The target is a cyclophilin-like domain-containing protein from the bacterial order Flavobacteriales, and the sequence shown may be only one domain of it. The binder is a nanobody, a single antibody domain that usually makes contact through three loops, CDR1, CDR2 and CDR3. Both chains are numbered sequentially from their first residue, not by an antibody scheme.

Target sequence: MKKILYTLLIFASATVFGQKSNTVKFAVANNAIGTVNMFEANKQFIQSMHVYKSAATLPQDLKKFSDISDRGLAEIKFKKDFGTLDFLSAGSLNEQYKLPKDQPVMVEGYEIPSDTNIFAEMIKTAEVKDVNGKKMLFISAK

Starting binder sequence: DVQLVESGGGLVQPGGSLRLSCAASESGRRLSGMAWYRQGPGEQRELVAVIIGQGVINYADSVKGRFTISRDNAKNMVYLLMSNLRPEDTAVYYCNRYLRTPWGQGTQVTVSS

Backbone model:
Amino acid sequence: MKKILYTLLIFASATVFGQKSNTVKFAVANNAIGTVNMFEANKQFIQSMHVYKSAATLPQDLKKFSDISDRGLAEIKFKKDFGTLDFLSAGSLNEQYKLPKDQPVMVEGYEIPSDTNIFAEMIKTAEVKDVNGKKMLFISAK
Amino acid sequence: DVQLVESGGGLVQPGGSLRLSCAASESGRRLSGMAWYRQGPGEQRELVAVIIGQGVINYADSVKGRFTISRDNAKNMVYLLMSNLRPEDTAVYYCNRYLRTPWGQGTQVTVSS
Repeated sequence: MKKILYTLLIFASATVFGQKSNTVKFAVANNAIGTVNMFEANKQFIQSMHVYKSAATLPQDLKKFSDISDRGLAEIKFKKDFGTLDFLSAGSLNEQYKLPKDQPVMVEGYEIPSDTNIFAEMIKTAEVKDVNGKKMLFISAK
Repeated sequence: DVQLVESGGGLVQPGGSLRLSCAASESGRRLSGMAWYRQGPGEQRELVAVIIGQGVINYADSVKGRFTISRDNAKNMVYLLMSNLRPEDTAVYYCNRYLRTPWGQGTQVTVSS
């Protein structure tokens, strides 16, 4: 009985992960954001994943991520022995590009507040662009 | 926790080159942001070069075009290749995870004729 239940939970988790990777873009672990693809590349360090299908279904402690949750949001827990991946604030990235620390950063087409922590490993490119006369940082995970 | 040890410093003439090494005790995959800093005599510590994520690299303006940061994940090493060295590059050089503490002992670079 218990072995069958564990097997079904493991299979269901894997199935849900695959489906959610096709639609959900962002995930949160330890109050920092990354892409679902970044976490897939690190799946050996993940204890669990729970997907919220919309911003409206987010629990209270995740409501601060509502603005990036239009396609849903995955909540990730790392394995206890692993700890965490490295992250930095969006404001720290602005400073690296000589931009005002307190302005938002564009991440995968989403506007991210400066105090939001971003997993460094999701960052593949970074570029300063002019948007209506304002220089802004654009981060891509692709 | 991750231990980082700097090496490769020394005395070099102006216009010379050095390669600094930073050995990490754990995999570079967990070390997504790595940086070199330096502190000259009577100066505050400053960022010299950073490699973030999947290869996003930035340099301080004072070293751009002369210094190159690189990473060898197979050896768990981060390097700083310093070329066309100037007396004002004289400093203790530190590697660390980007924006992290504490600091190691560093490696002294002295540029003098």

The site on the target combines a greasy patch with a charged rim. Phe87, Leu88, Leu93 and Ala120 offer apolar surface, Gln96 and Tyr97 add polar groups on a helix, and Asp86 and Glu121 bring negative charge, with Lys98 and Lys124 as positive counterparts. In the starting model, the binder's CDR2 lies along the target's strand from Lys124 to Ala126, its Arg97 forms a salt bridge with the target's Asp86, and its Tyr98 rests on the target's Leu88 and Gln96.

The structures are models, and each verdict on binding rests on a predicted interface score; nothing here has been measured.

In each round, one or two substitutions are made in the parent sequence, the best design so far. A variant replaces the parent only if it is predicted to bind better.

## Round 1: S32Y

Ser32, in CDR1, becomes tyrosine. The change is predicted to strengthen binding greatly, so Tyr32 enters the parent sequence. The binder's Ser32 already sits against the target's Ala120 and Glu121. Tyr32 keeps both contacts, and its backbone now hydrogen-bonds to the target's Asp86, as does that of neighbouring Gly33. Elsewhere in the binder, Ile52 settles on the target's Leu88 and Arg100 on Phe87. A likely reason is that the larger aromatic side chain covers more surface than serine can.

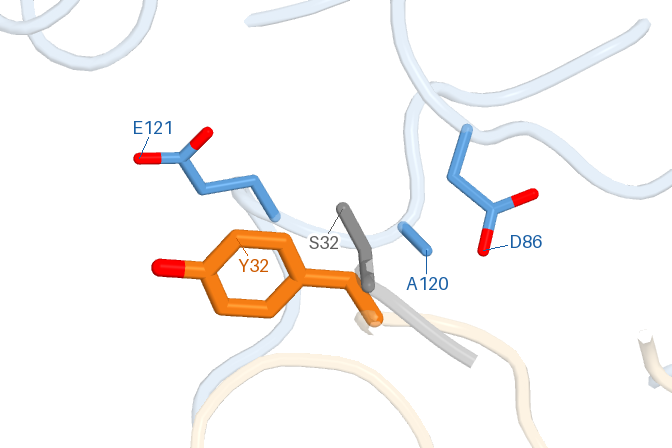
Close-up of S32Y, with the old side chain in gray, the new one in orange and the target's Asp86, Ala120 and Glu121 in blue. Here and below, any dashes link polar atoms that lie close in one sampled model; the discussion ignores those that don't recur across predictions.

## Round 2: R29A

Arg29, also in CDR1, is cut back to alanine. This variant is predicted to bind about as well as the parent sequence, which stays unchanged. In the parent model, the binder's Arg29 forms a salt bridge with the target's Glu121; Ala29 has no charge and makes no lasting contact. The salt bridge therefore seems to contribute little to the prediction.

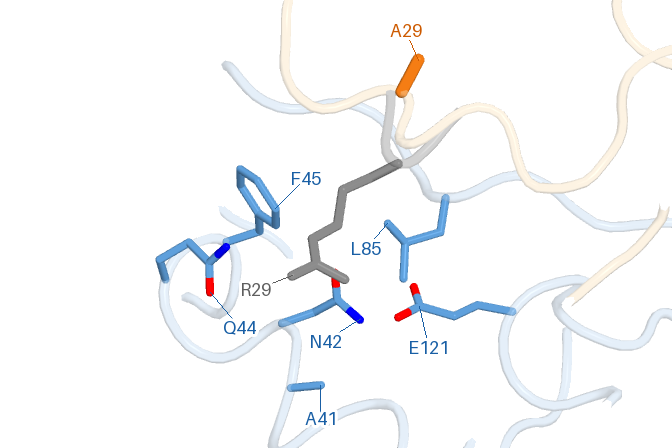
Close-up of R29A, with the target's Ala41, Asn42, Gln44, Phe45, Leu85 and Glu121.

## Round 3: L31I and N58Q

Two substitutions arrive together: L31I in CDR1 and N58Q in CDR2. The pair is predicted to weaken binding, and the parent sequence is kept. Position 31 touches the target's Asp86 only lightly before and after. The binder's Asn58 has slight contact with the target's Gln96 and Tyr97, while Gln58 hydrogen-bonds to the backbone of Gln96 and lies against Tyr97. On paper that is a gain, but the binder's Tyr98 loses its packing against Gln96. The contacts do not settle which change is responsible.

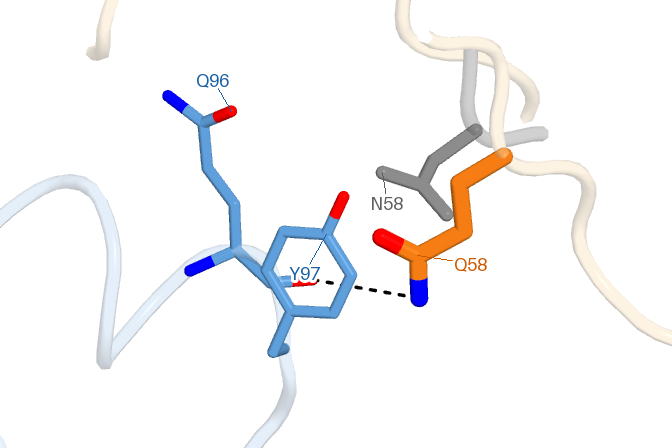
Close-up of N58Q, with the target's Gln96 and Tyr97.

## Round 4: R29S and G53P

Here R29S in CDR1 is combined with G53P in CDR2. Together they are predicted to bind far worse, so neither is carried forward. Arg29 has its salt bridge with the target's Glu121, and Gly53 lightly touches the target's Ala120, Glu121 and Ile123. For the variant, the model does not settle on a trustworthy arrangement, so its new contacts cannot be read. Since R29A makes little difference in Round 2, suspicion falls on Pro53: proline is rigid and may not suit this loop. Without G53P alone, that remains a guess.

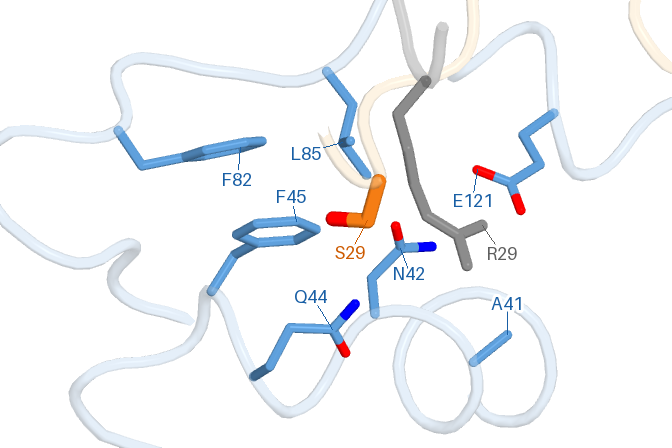
Close-up of R29S, laid onto the earlier design's pose, with the target's Ala41, Asn42, Gln44, Phe45, Phe82, Leu85 and Glu121.

## Round 5: I52F and V56Y

Two CDR2 residues are exchanged for aromatic ones, I52F and V56Y. The double variant is predicted to bind far worse, and the parent sequence stands. The parent's Ile52 nestles against the target's Leu88 and Leu93, and its Val56 against Thr125 and Ala126. In the variant the whole binder adopts a different pose: Phe52 lies on the target's Glu121, and Tyr56 only grazes Lys124. The bulkier rings may not fit where the smaller aliphatic side chains did, though the pair cannot be separated.

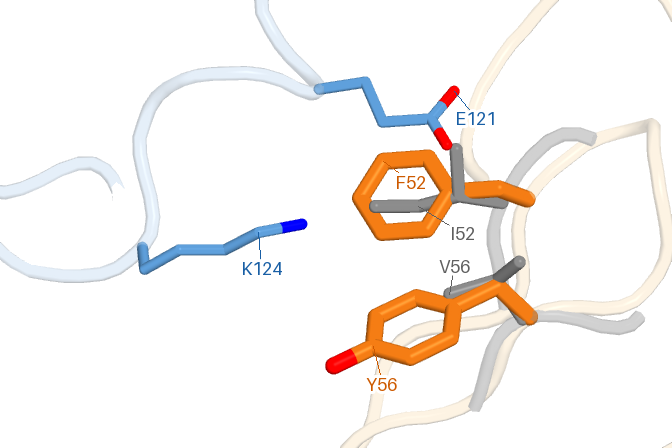
Close-up of I52F and V56Y, with the old binder laid onto the new pose and the target's Glu121 and Lys124.

## Round 6: G33L

Gly33, in CDR1 beside Tyr32, is replaced by leucine. The variant is predicted to bind better, and Leu33 joins the parent sequence. Glycine has no side chain, and the binder's Gly33 offers only a backbone hydrogen bond to the target's Asp86. Leu33 gives up that bond but spreads over the target's Asp86, Phe87, Leu88 and Ala120, while the binder's Arg100 no longer rests on Phe87. The gain probably reflects an apolar side chain meeting a largely apolar patch.

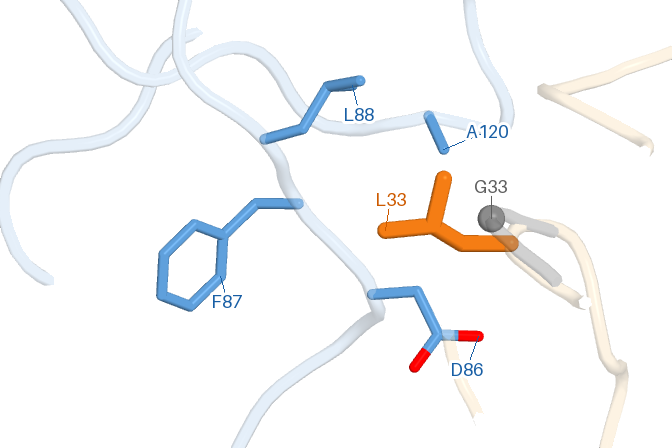
Close-up of G33L, with the target's Asp86, Phe87, Leu88 and Ala120.

## Round 7: R100Q

Arg100, in CDR3, becomes glutamine. No real change in binding is predicted, so the parent sequence keeps its arginine. The binder's Arg100 side chain hydrogen-bonds to the backbone of the target's Phe87, and Gln100 finds no stable partner. That single hydrogen bond appears to be dispensable.

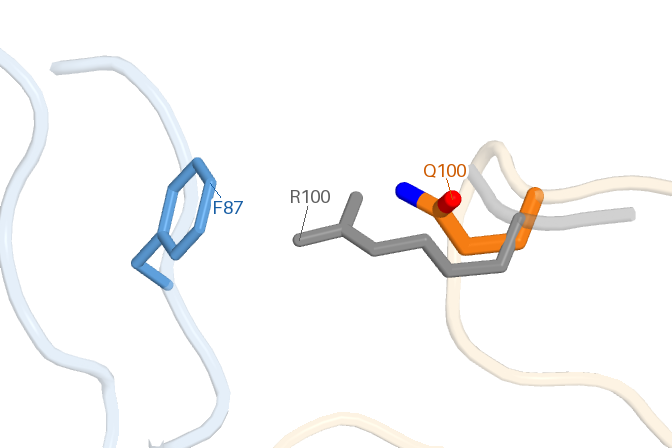
Close-up of R100Q, with the target's Phe87.

## Round 8: Y98N

Tyr98, in CDR3, is changed to asparagine. The variant is predicted to bind about equally well, and the parent sequence is retained. Tyr98 lies against the target's Leu88 and Gln96 and hydrogen-bonds to Gln96. The smaller, polar Asn98 turns to the target's Asp86 instead, with a hydrogen bond and close packing. Nearby, the binder's Arg100 regains Phe87, while Leu33 loses Phe87 and Ala120 and Ile52 loses Leu93. The new contacts may roughly offset the lost ones.

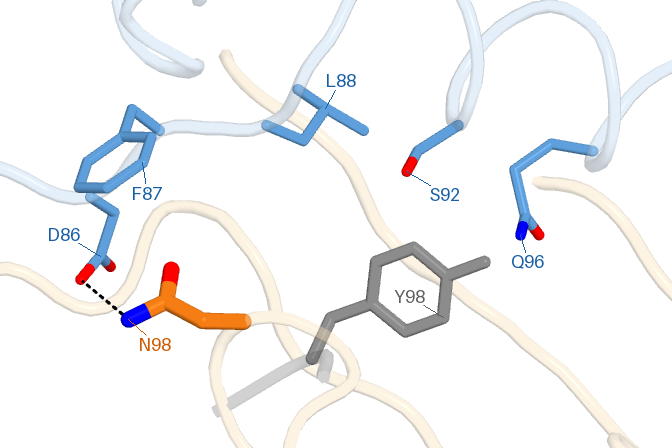
Close-up of Y98N, with the target's Asp86, Phe87, Leu88, Ser92 and Gln96.

## Round 9: Y32S and L99D

Y32S restores the original serine in CDR1, and L99D places an acid in CDR3. The pair is predicted to leave binding about the same, so the parent sequence does not move. Ser32 still rests on the target's Glu121 but loses the backbone hydrogen bond to Asp86. The binder's Leu99 barely meets the target's Ser92, and Asp99 meets nothing steadily. Ile52 also loses Leu93, and Asn58 its hydrogen bond to Gln96. These losses would suggest a poorer result than the one predicted, and the contacts do not explain the gap. Tyr32 may matter less once Leu33 is present, but L99D clouds that reading.

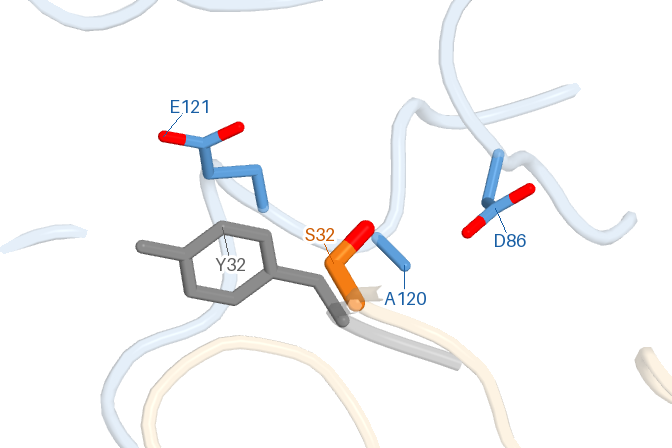
Close-up of Y32S, with the target's Asp86, Ala120 and Glu121.

## Round 10: Y32R

Tyr32 is now replaced by arginine, with no other change. Predicted binding is again about the same, and tyrosine stays in the parent sequence. Arg32 keeps the backbone hydrogen bond to the target's Asp86 and the packing against Glu121. Leu33 loses Phe87, and Ile52 loses Leu88 and Leu93. A long, positively charged side chain seems tolerable beside the acidic Glu121.

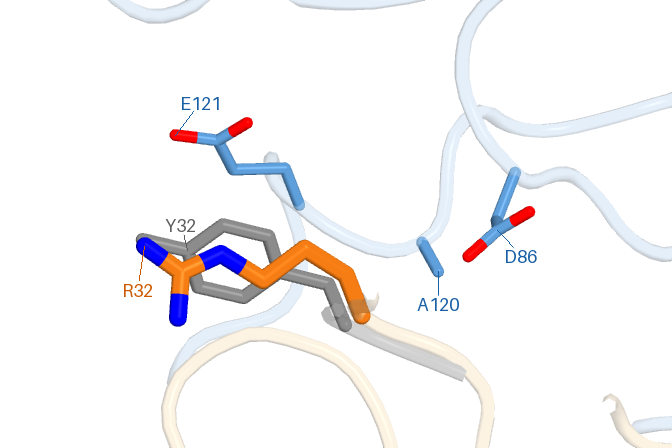
Close-up of Y32R, with the target's Asp86, Ala120 and Glu121.

## Round 11: L31R and Y32R

The same Y32R is joined by L31R, its CDR1 neighbour. This pair is predicted to weaken binding severely, and the parent sequence remains. The binder's Leu31 only skims the target's Asp86, whereas Arg31 forms a salt bridge with it. Arg32 forms another with Glu121, also touches Ala120, and keeps its backbone bond to Asp86. Ile52 loses Leu88. Because Y32R alone is neutral in Round 10, adding Arg31 makes the difference, at least alongside Arg32. The contacts do not show why; they even look richer.

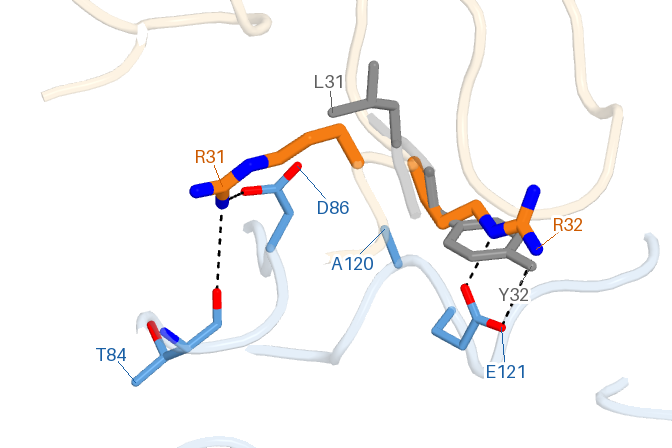
Close-up of Y32R and L31R, with the target's Thr84, Asp86, Ala120 and Glu121.

## Round 12: R100F

Arg100 in CDR3 is tried as phenylalanine. Once more the variant is predicted to bind about as well as the parent sequence, which is unchanged. Arg100's hydrogen bond to the backbone of the target's Phe87 disappears, and Phe100 only brushes that residue. As with glutamine in Round 7, losing the bond costs little in the prediction.

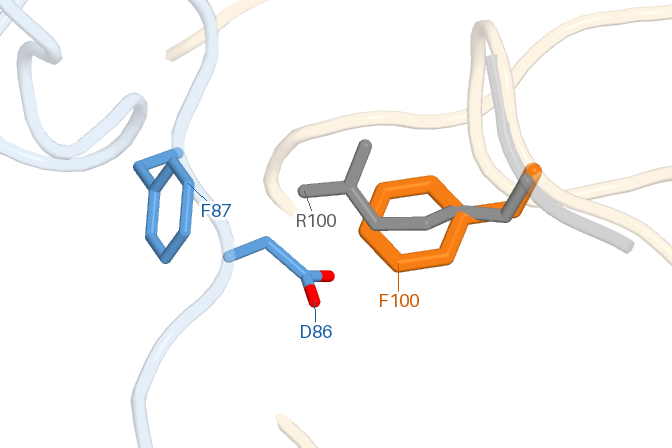
Close-up of R100F, with the target's Asp86 and Phe87.

## Round 13: G28I and M34L

Two CDR1 substitutions, G28I and M34L, are made together. They are predicted to strengthen binding, and both enter the parent sequence. Neither position has a stable contact with the target before or after, so any effect must be indirect. Around them, the binder's Arg30 reaches the target's Phe45, Leu33 gains a backbone hydrogen bond to Asp86, and Ile52 moves onto Gln96. In exchange, Ile52 leaves Leu88, Gln54 leaves Ile123, and Arg100 drops its bond to Phe87. The two changes may help CDR1 hold its shape, but the contacts do not prove it or say which one matters.

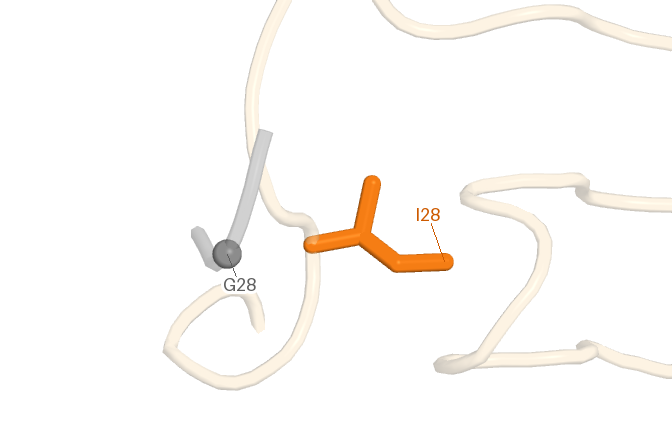
Close-up of G28I, with the old binder laid onto the new pose and no target residue near enough to be drawn.

## Round 14: L33F

Leu33 is swapped for phenylalanine. The variant is predicted to bind worse, so leucine is kept in the parent sequence. Leu33 covers the target's Asp86, Phe87, Leu88 and Ala120 and has its backbone bond to Asp86; Phe33 retains only Leu88. The binder's Ile52 also loses Leu93 and Gln96, and Val56 loses Ala126, though Gln54 regains Ile123. Both side chains are apolar, so the larger ring's size is the likelier problem.

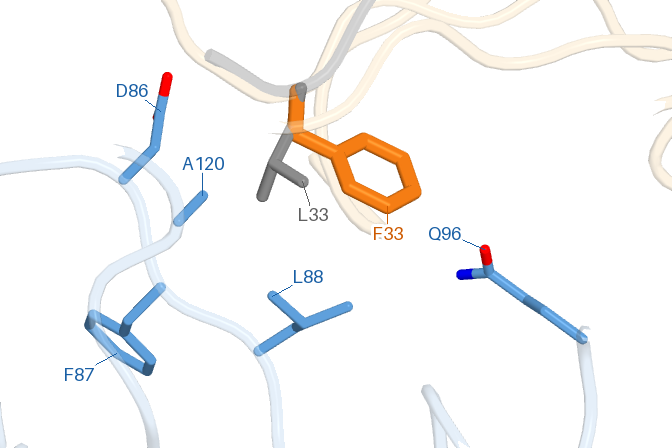
Close-up of L33F, with the target's Asp86, Phe87, Leu88, Gln96 and Ala120.

## Round 15: Y32S and Q54G

Y32S returns, this time paired with Q54G in CDR2. The pair is predicted to bind worse, and the parent sequence holds. Ser32 keeps the backbone bond to the target's Asp86 and the packing on Ala120 and Glu121, but loses Tyr32's hydrogen bond to Glu121. Gln54 bonds through its side chain to the backbone of Glu121 and lies on Lys124; Gly54, lacking a side chain, keeps only the backbone pairing with Ile123. Ile52 also leaves Gln96, while Arg30 gains Phe82. Losing the glutamine side chain may contribute, but the pair cannot be untangled.

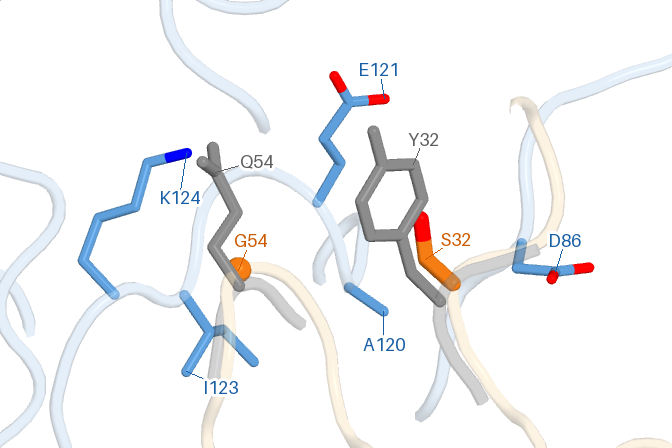
Close-up of Y32S and Q54G, with the target's Asp86, Ala120, Glu121, Ile123 and Lys124.

## Round 16: R97Y

Arg97, in CDR3, becomes tyrosine. This substitution is predicted to weaken binding, and the parent sequence keeps arginine. Arg97 forms a salt bridge with the target's Asp86. Tyr97 still hydrogen-bonds to and packs against that residue, but it is neutral and cannot replace the charge pairing, which is a plausible cause. Leu33 also loses its backbone bond to Asp86, and Asn58 its bond to Gln96, while Gln54 gains Ile123.

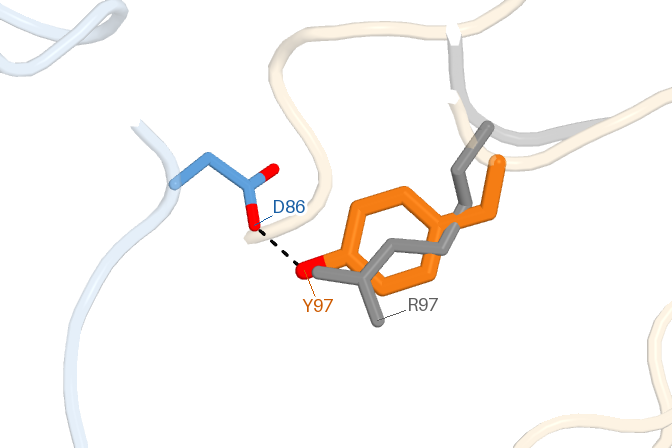
Close-up of R97Y, with the target's Asp86.

## The final design and what the target wants

The best design carries G28I, S32Y, G33L and M34L, and is predicted to bind far better than the start.

Final binder sequence: DVQLVESGGGLVQPGGSLRLSCAASESIRRLYLLAWYRQGPGEQRELVAVIIGQGVINYADSVKGRFTISRDNAKNMVYLLMSNLRPEDTAVYYCNRYLRTPWGQGTQVTVSS

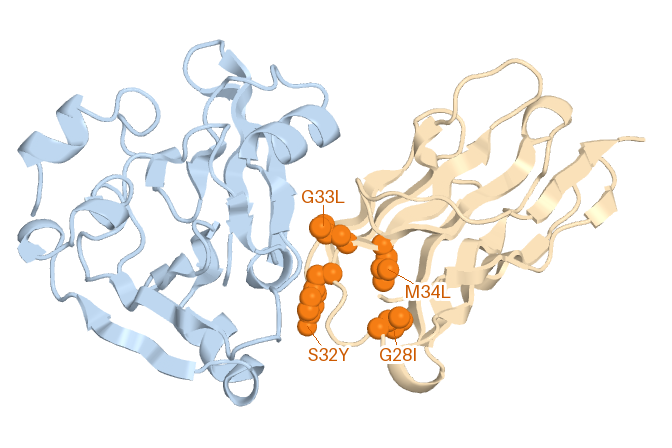
The whole final complex, with the target in pale blue, the binder in pale orange and the side chains that differ from the start as orange spheres.

The predictions favor a binder that fills the target's apolar patch with a medium-sized aliphatic side chain. At position 33, leucine does better than either glycine or phenylalanine. Ile52 and Val56 suit the neighbouring surface, and replacing both with aromatics is unfavorable, though which one does the harm is unknown.

Opposite the target's Asp86, the predictions favor a positive charge at position 97. More charge is not always better: arginine at 31 is unfavorable when arginine is also at 32. Position 32 gains greatly from tyrosine at the outset, yet later tolerates arginine, and serine gives mixed results in combined changes.

In CDR2, keeping Gln54, Gly53 and Asn58 is the cautious choice, since each was changed only alongside another residue in a variant predicted to be worse. Positions 98 and 100 look more forgiving, as does 29 when changed to alanine. Isoleucine at 28 and leucine at 34 are favored as a pair, a reminder that residues with no direct contact can still matter to the prediction.